# A helical minibinder at the surface of a Rhodothermus ThiS family protein

The starting design was a 93-residue helical minibinder, modelled lying across the strands and neighbouring loops of its target, a ThiS family protein from Rhodothermus. All structures and outcomes described here were computed, not measured.

Target sequence: MAMGAASGLSIRLGRLLAEQVGQPFIVVALPEQTVTVAQLRRLVAEQYPRLQSWMEHVLVVAEGRILDSSEAVPVGRSVALLPPQAGG

Starting binder sequence: MERYRIKESLVRRYARELGLSEEEVREILRMAYDYFGDPEAAEAAVQTFAELYRGYGEERAMRLMRENPGLKRFFRRVVRAFPEFRPLERLLQ

Predicted complex (target, then binder):
């Protein structure tokens, strides 16, 4: 079974981040089925260098809650990277 | 103001959970929408604040604030705006 094949996680970007890459969402290649939020931040910074400086400060939101760095990212669910502050 | 429509079911829920009037909860939600600029972020932040206030997720909320200084700053704004939350000031120093 090819369970080790890379898969993509679609991530919605908050406006400030979307402006940095010119698109409202990104697809992040995952090296394994389960990654933590900490691993996700690193993968995003590597695959989307324009977002690198944001990764230490963004909110990672899924399923109506903010995830901390040790939590597993729920693959197959809606995930958002949102700046910690933005004007209205 | 269609971009930031306040969900009345959330207002009723948080009024009960936080022991505040519905008007006060609407103000907290408006503060969050203005601060974060994204409804999903705003609602997740208010949820985290409610958990902190009720003591359910204090350790997790403290971790999130340590990791996200902007979230801590938002919580500090809420506490300063509503005297009912003064006991939380020490956690937000």
């Amino acid at each position: 079974m090819a369970m080790g094949a890379a898969s993509g996680l679609s991530i919605r970007l908050g406006r400030l981040l979307a402006e940095q890459v010119g698109q409202p969402f990104i697809v992040v290649a995952l090296p394994e089925q389960t990654v933590t939020v900490a691993q996700l931040r690193r993968l995003v910074a590597e695959q989307y260098p324009r977002l690198q400086s944001w990764m230490e400060h963004v909110l990672v939101v899924a399923e109506g809650r903010i995830l901390d760095s040790s939590e597993a990212v729920p693959v197959g669910r809606s995930v958002a990277l949102l700046p910690p502050q933005a004007g209205g | 103001m269609e971009r930031y429509r306040i969900k009345e079911s959330l207002v009723r829920r948080y009024a009960r959970e936080l022991g505040l009037s519905e008007e006060e909860v609407r103000e907290i939600l408006r503060m969050a929408y203005d601060y974060f600029g994204d409804p999903e972020a705003a609602e997740a932040a208010v949820q985290t604040f409610a958990e902190l206030y009720r003591g359910y997720g204090e350790e997790r909320a403290m971790r999130l604030m340590r990791e996200n200084p902007g979230l801590k700053r938002f919580f500090r704004r809420v506490v300063r705006a509503f005297p009912e939350f003064r006991p939380l000031e020490r956690l937000l120093q």

In binder helix 2, Tyr35 and Phe36 met the target's Pro84–Ala86 loop, with Phe36 also reaching Leu59. Binder Asp38, in the next loop, and Glu40, in helix 3, formed salt bridges with target Arg12, while binder Ala41 and Ala44 faced the strand residues Leu82 and Val61. Helix 4 ran along the target loop from Arg65 to Glu71, where Ile66 lay against binder Ala44, Leu64 and Leu71.

Each variant was built on the running best, initially the starting design, and its replacements were carried forward only if it was predicted to be better.

## Helix 4 and the charged contacts

The variant with p.Ala45Thr and p.Glu67Leu was predicted to be a poorer binder than the running best. Binder Glu67, in helix 4, had hydrogen bonded to both the side chain and backbone of target Ser69, despite lying near the like charge of Asp68. Leucine cannot make such bonds and only grazed the surface. Position 45 in helix 3 stayed marginal, although binder Ala44 lost contact with target Ile66. The missing hydrogen bonds offered the readiest explanation.

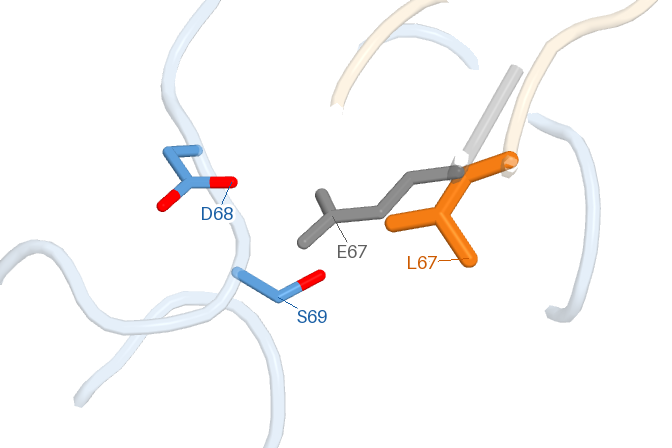
Binder p.Glu67Leu beside target Asp68 and Ser69, with the old side chain gray, the new one orange and target residues blue. These views use one predicted model apiece and draw its polar contacts as dashes; the description keeps to bonds found in a majority of the models.

The p.Asp38Gly and p.Arg60Glu variant performed far worse in prediction, and could not be placed reliably on the target. Glycine removed the carboxylate that had paired with target Arg12. Binder Arg60, in helix 4, had bridged to target Glu71 and hydrogen bonded to the Ile66 backbone, and glutamate reversed its charge. Either loss could have been responsible.

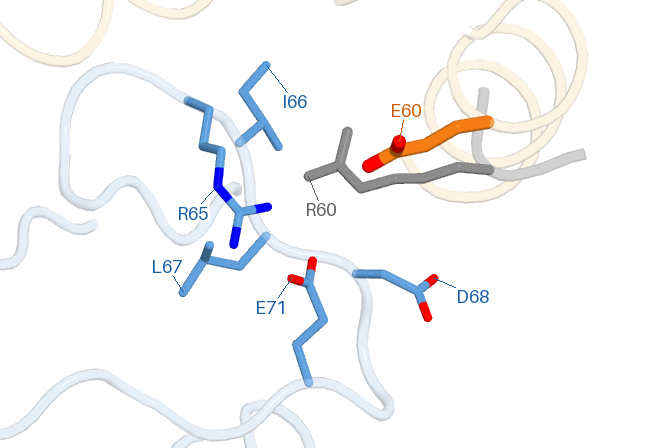
Binder p.Arg60Glu with target Arg65, Ile66, Asp68 and Glu71.

For p.Glu40Ile with p.Ala44Asp, the computed outcome was strongly negative, again without a dependable binding position. Isoleucine could not reproduce the salt bridge from binder Glu40 to target Arg12. Binder Ala44 had fitted against target Val61, Arg65 and Ile66, a largely nonpolar site where a carboxylate would probably be costly to bury.

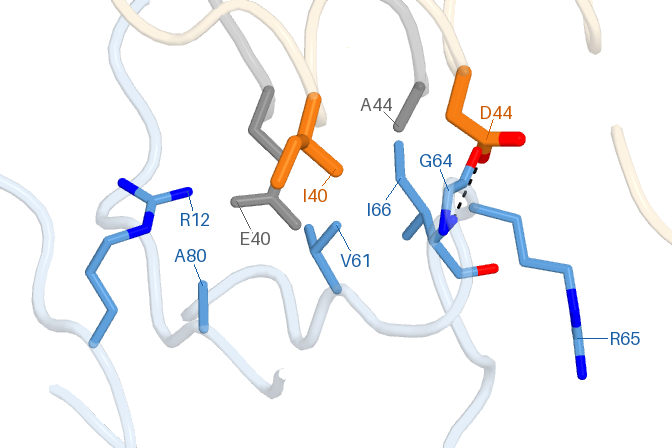
Binder p.Glu40Ile and p.Ala44Asp with target Arg12, Val61, Arg65 and Ile66.

Introducing p.Tyr35Phe and p.Arg63Glu gave what was likely a poorer binder. Phenylalanine preserved the contact with target Gln85 and the backbone hydrogen bond to Ala86. In helix 4, glutamate abolished the salt bridge from position 63 to target Asp68, and although binder Arg60 took up that partner, the charge reversal seemed the more probable cause.

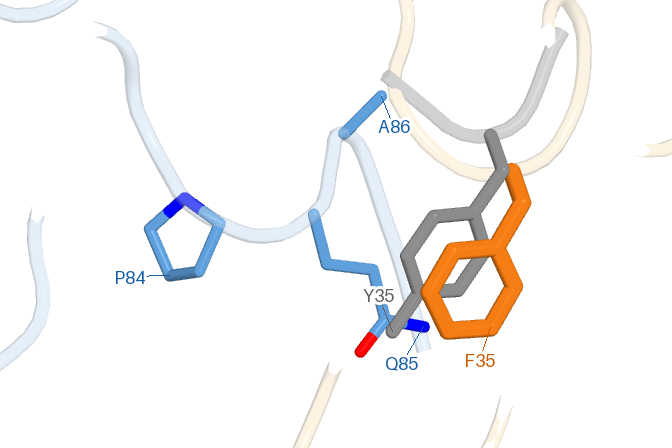
Binder p.Tyr35Phe with target Pro84, Gln85 and Ala86.

Against the target, the p.Phe36Tyr and p.Arg60Lys variant was predicted to perform on par with the running best. Tyrosine still rested against target Leu59 and Pro84, and its backbone gained a hydrogen bond to Ala86. Lysine retained the bonds to target Glu71 and Ile66. Both replacements were chemically conservative, and neither was carried forward.

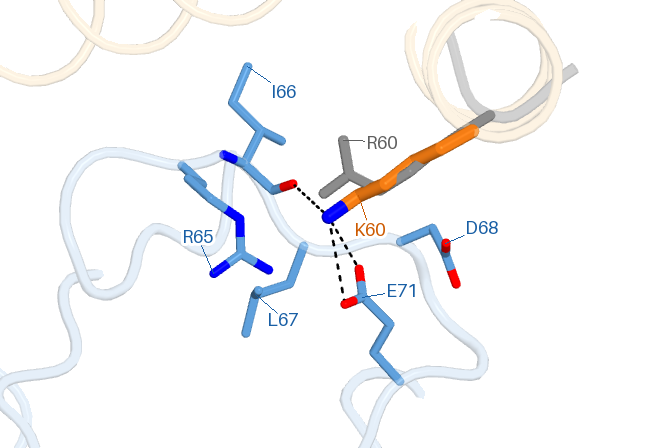
Binder p.Arg60Lys with target Arg65, Ile66 and Glu71.

## Helix 3 and the hydrophobic centre

The computed effect of p.Glu40Tyr with p.Ala45His was strongly negative. Tyrosine lay against target Arg12, but without glutamate's salt bridge or its contact with Val61, while histidine reached target Ile66. Further off, binder Phe36 lost target Leu59 and Pro84, and binder Tyr35 lost its bond to Ala86. The added bulk on helix 3 may have levered helix 2 away.

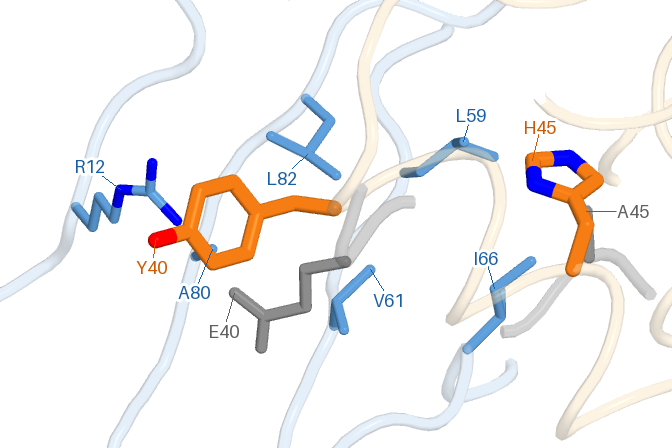
Binder p.Glu40Tyr and p.Ala45His with target Arg12, Val61, Ile66 and Leu82.

With p.Leu64Val and p.Gly70Arg, the binder was predicted to be about level with the running best. The smaller valine in helix 4 still met target Ile66 and Asp68. In helix 5, where glycine had scarcely reached target Pro84, arginine lay along Pro84 and Gln85 and hydrogen bonded to the latter. These additional contacts brought no evident net gain.

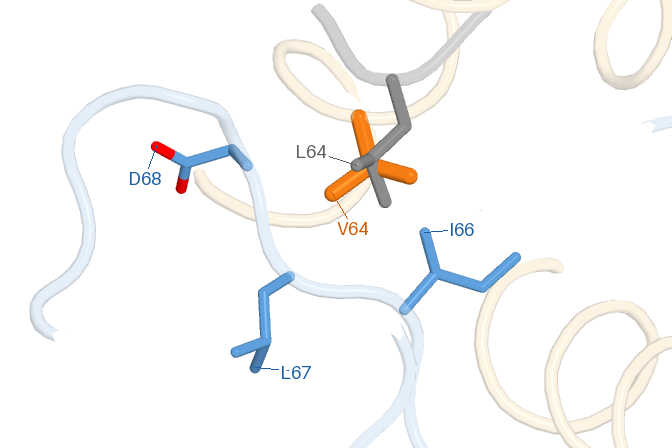
Binder p.Leu64Val with target Ile66, Leu67 and Asp68.

The p.Asp34His and p.Ala41Val variant fared worse in prediction. Position 34, in helix 2, was peripheral with either side chain. Valine added target Val61 to alanine's contact with Leu82, but binder Ala44 lost Val61, Phe36 lost Pro84 and Tyr35 lost its bond to Ala86. The branched side chain may have held the surfaces apart where alanine had let them close.

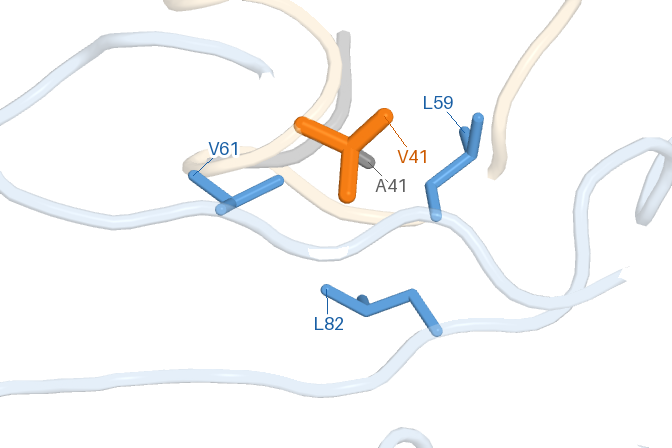
Binder p.Ala41Val with target Leu59, Val61 and Leu82.

Pairing p.Glu40Phe with p.Arg77His produced a strongly negative computed outcome. Position 77, in helix 5, had no persistent target contact before or after. Phenylalanine, like tyrosine, leaned on target Arg12 without pairing with its charge, suggesting that an aromatic ring was a poor substitute for the carboxylate.

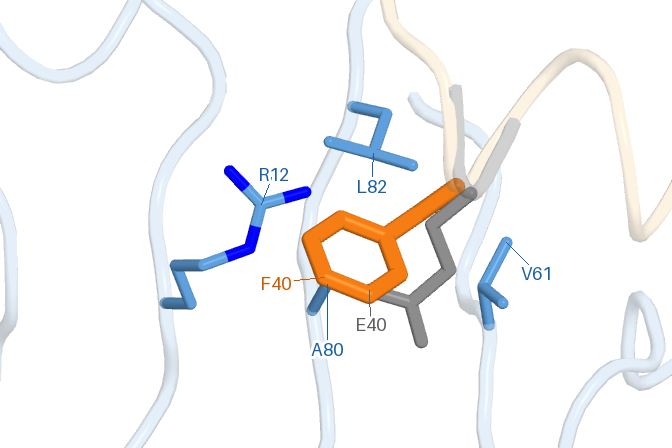
Binder p.Glu40Phe with target Arg12, Val61 and Leu82.

## Helix 2 and the edges of the site

The combination of p.Tyr14Phe and p.Phe36Tyr was predicted to give a better binder, and it became the running best. Position 14, in helix 1, had no lasting target contact, and Tyr36 touched the same target residues as phenylalanine, Leu59 and Pro84. The contacts therefore did not explain the gain. An effect within the binder's own fold was possible, but neither replacement was tested alone.

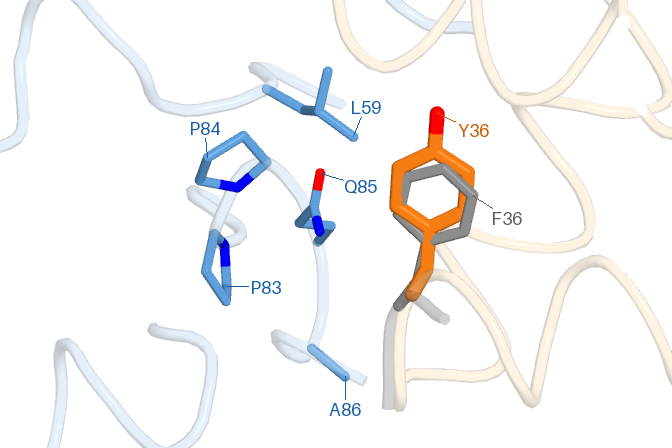
Binder p.Phe36Tyr with target Leu59, Pro84 and Ala86.

Against the target, the p.Glu40Leu and p.Leu71Asn variant was predicted to perform far worse than the new running best. Leucine at position 40 lost target Arg12 and Val61 and merely brushed Leu82. In helix 5, polar asparagine gave up leucine's close contact with target Ile66. A new hydrogen bond from binder Arg73 to target Gln85 apparently could not offset the loss of both charge pairing and hydrophobic cover.

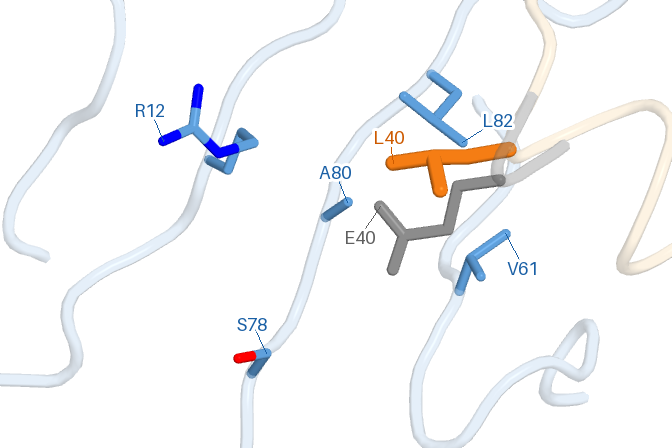
Binder p.Glu40Leu with target Arg12, Val61 and Leu82.

For p.Tyr35Phe with p.Phe49Leu, the computed outcome was flat. In the running best, binder Tyr35 hydrogen bonded to target Gln85. Phenylalanine lost that bond but kept the other contacts, and binder Arg73 bonded to Gln85 instead. Position 49, in helix 3, stayed clear of the target. The hydroxyl thus appeared dispensable, consistent with the earlier suspicion of p.Arg63Glu.

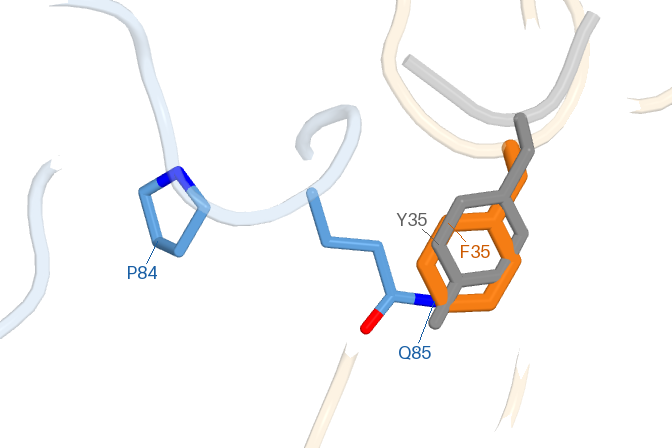
Binder p.Tyr35Phe with target Pro84 and Gln85.

A binder carrying p.Glu43Pro and p.Arg63His was predicted to be much poorer than the running best. Histidine, shorter than arginine and mostly uncharged, touched target Asp68 without forming a salt bridge. Proline came only faintly into contact with target Gly64 but, lacking a backbone amide hydrogen, may have distorted helix 3. Binder Ala44 also lost its contact with target Ile66.

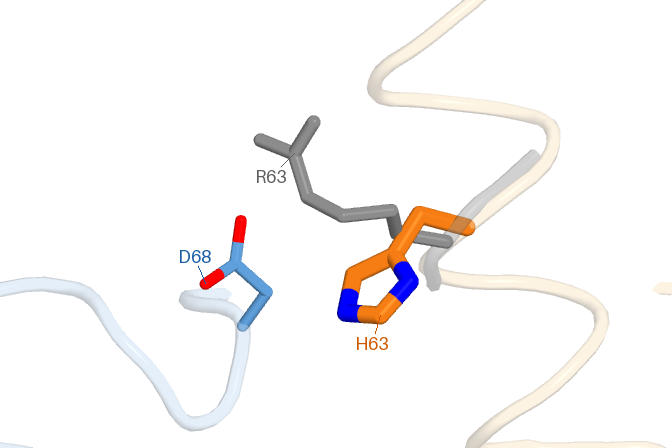
Binder p.Arg63His beside target Asp68.

The p.Met1Glu and p.Arg60Lys variant performed worse in prediction. The binder's first residue made no sustained contact either way, and Lys60 again kept the bonds to target Ile66 and Glu71. The contacts gave no reason for the decline. Lysine had now appeared in a level variant and a poorer one, so its own effect remained uncertain.

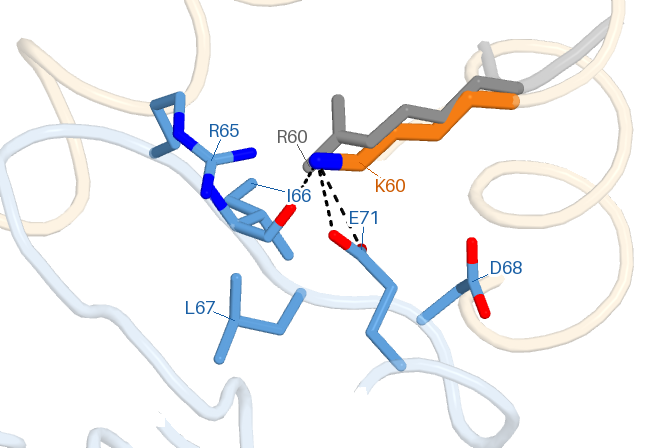
Binder p.Arg60Lys with target Ile66, Asp68 and Glu71.

The computed outcome of p.Tyr35Ile with p.Arg60Thr was negative. Isoleucine kept the backbone bond to target Ala86 but lost the contacts with Gln85. Short, neutral threonine reached neither target Glu71 nor the Ile66 backbone. Binder Asp38 also parted from target Arg12 and Leu82, so the cost may have been spread across the interface.

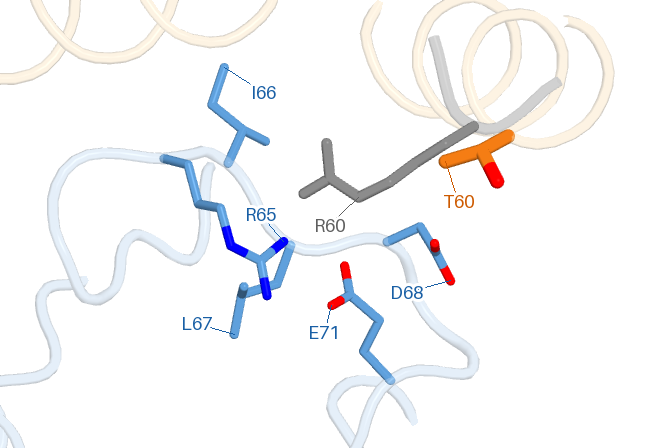
Binder p.Arg60Thr with target Arg65, Ile66, Asp68 and Glu71.

## Helix 4 and the target loop around Asp68

Together, p.Arg63Lys and p.Asn68His gave what was likely a better binder, and both were carried forward into the running best. Lysine preserved the salt bridge to target Asp68, lay closely against that residue and added a hydrogen bond to Ser70. Binder His68, in the loop after helix 4, met target Leu59 as asparagine had. The fuller engagement of Lys63 was a plausible cause, although histidine may have contributed.

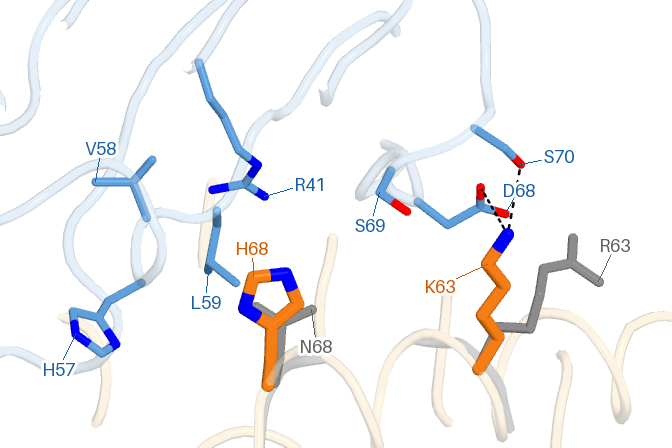
Binder p.Arg63Lys and p.Asn68His with target Leu59, Asp68, Ser69 and Ser70.

The p.Leu64Lys and p.Glu67Leu variant was predicted to perform far worse than the running best. Lys64 stayed against target Ile66 and hydrogen bonded to its backbone, but lost Asp68. Binder Arg60 lost both that backbone and its bridge to target Glu71, perhaps displaced by the neighbouring positive charge. Leucine at position 67 once more forfeited the bonds to target Ser69.

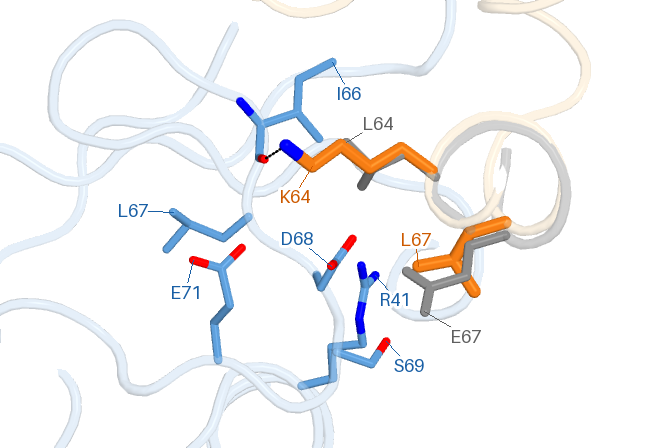
Binder p.Leu64Lys and p.Glu67Leu with target Ile66, Asp68, Ser69 and Glu71.

For p.Leu64Trp with p.Arg73Lys, the computed outcome was strongly negative. Tryptophan only skimmed target Ile66, while binder Arg60 lost its bond to that residue and binder Glu67 lost contact with target Asp68. The ring was probably too large for a site that had accommodated leucine and valine. In helix 5, lysine also lost the hydrogen bond that Arg73 made to target Gln85 in the running best.

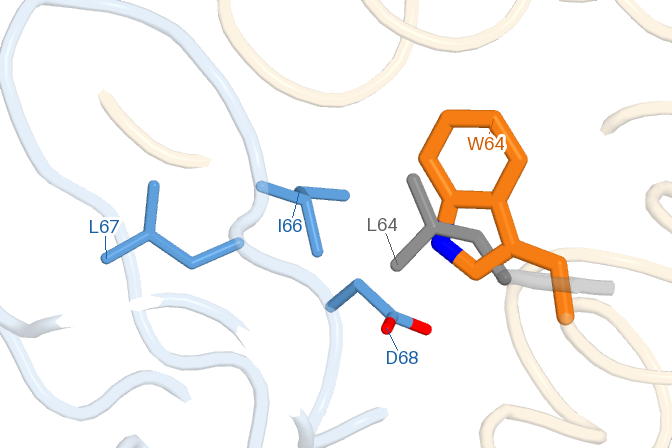
Binder p.Leu64Trp with target Ile66, Leu67 and Asp68.

## The resulting interface

The best design overall carried p.Tyr14Phe, p.Phe36Tyr, p.Arg63Lys and p.Asn68His. It was predicted to be far better than the starting design, and its interface was modelled with confidence.

Final binder sequence: MERYRIKESLVRRFARELGLSEEEVREILRMAYDYYGDPEAAEAAVQTFAELYRGYGEERAMKLMREHPGLKRFFRRVVRAFPEFRPLERLLQ

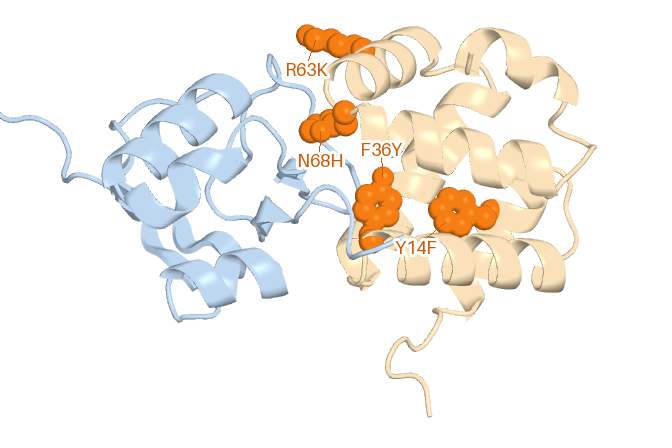
The final complex, with the target pale blue, the binder pale orange and side chains that differ from the start shown as orange spheres.

Because replacements came in pairs, preferences at single positions remained inferences. The predictions favored a close-fitting nonpolar centre over target Leu59, Val61, Ile66 and Leu82, with alanine at binder positions 41 and 44, a modest aliphatic side chain at 64 and leucine at 71. They favored aromatic rings at binder positions 35 and 36, beside the target's Pro84–Ala86 loop. The best design also had Phe14 away from the interface, His68 against target Leu59 and Arg73 bonded to target Gln85.

Around that centre, the predictions favored matched polar partners. Target Arg12 was best met by binder Asp38 and Glu40, and every variant that replaced Glu40 fared far worse. Target Glu71 and Asp68 called for long, positively charged side chains, best supplied by binder Arg60 and Lys63, while target Ser69 suited the hydrogen-bonding carboxylate of binder Glu67. The changes to avoid, as modelled, were removing or reversing these charges, putting proline in helix 3, and crowding the centre with bulky or charged side chains.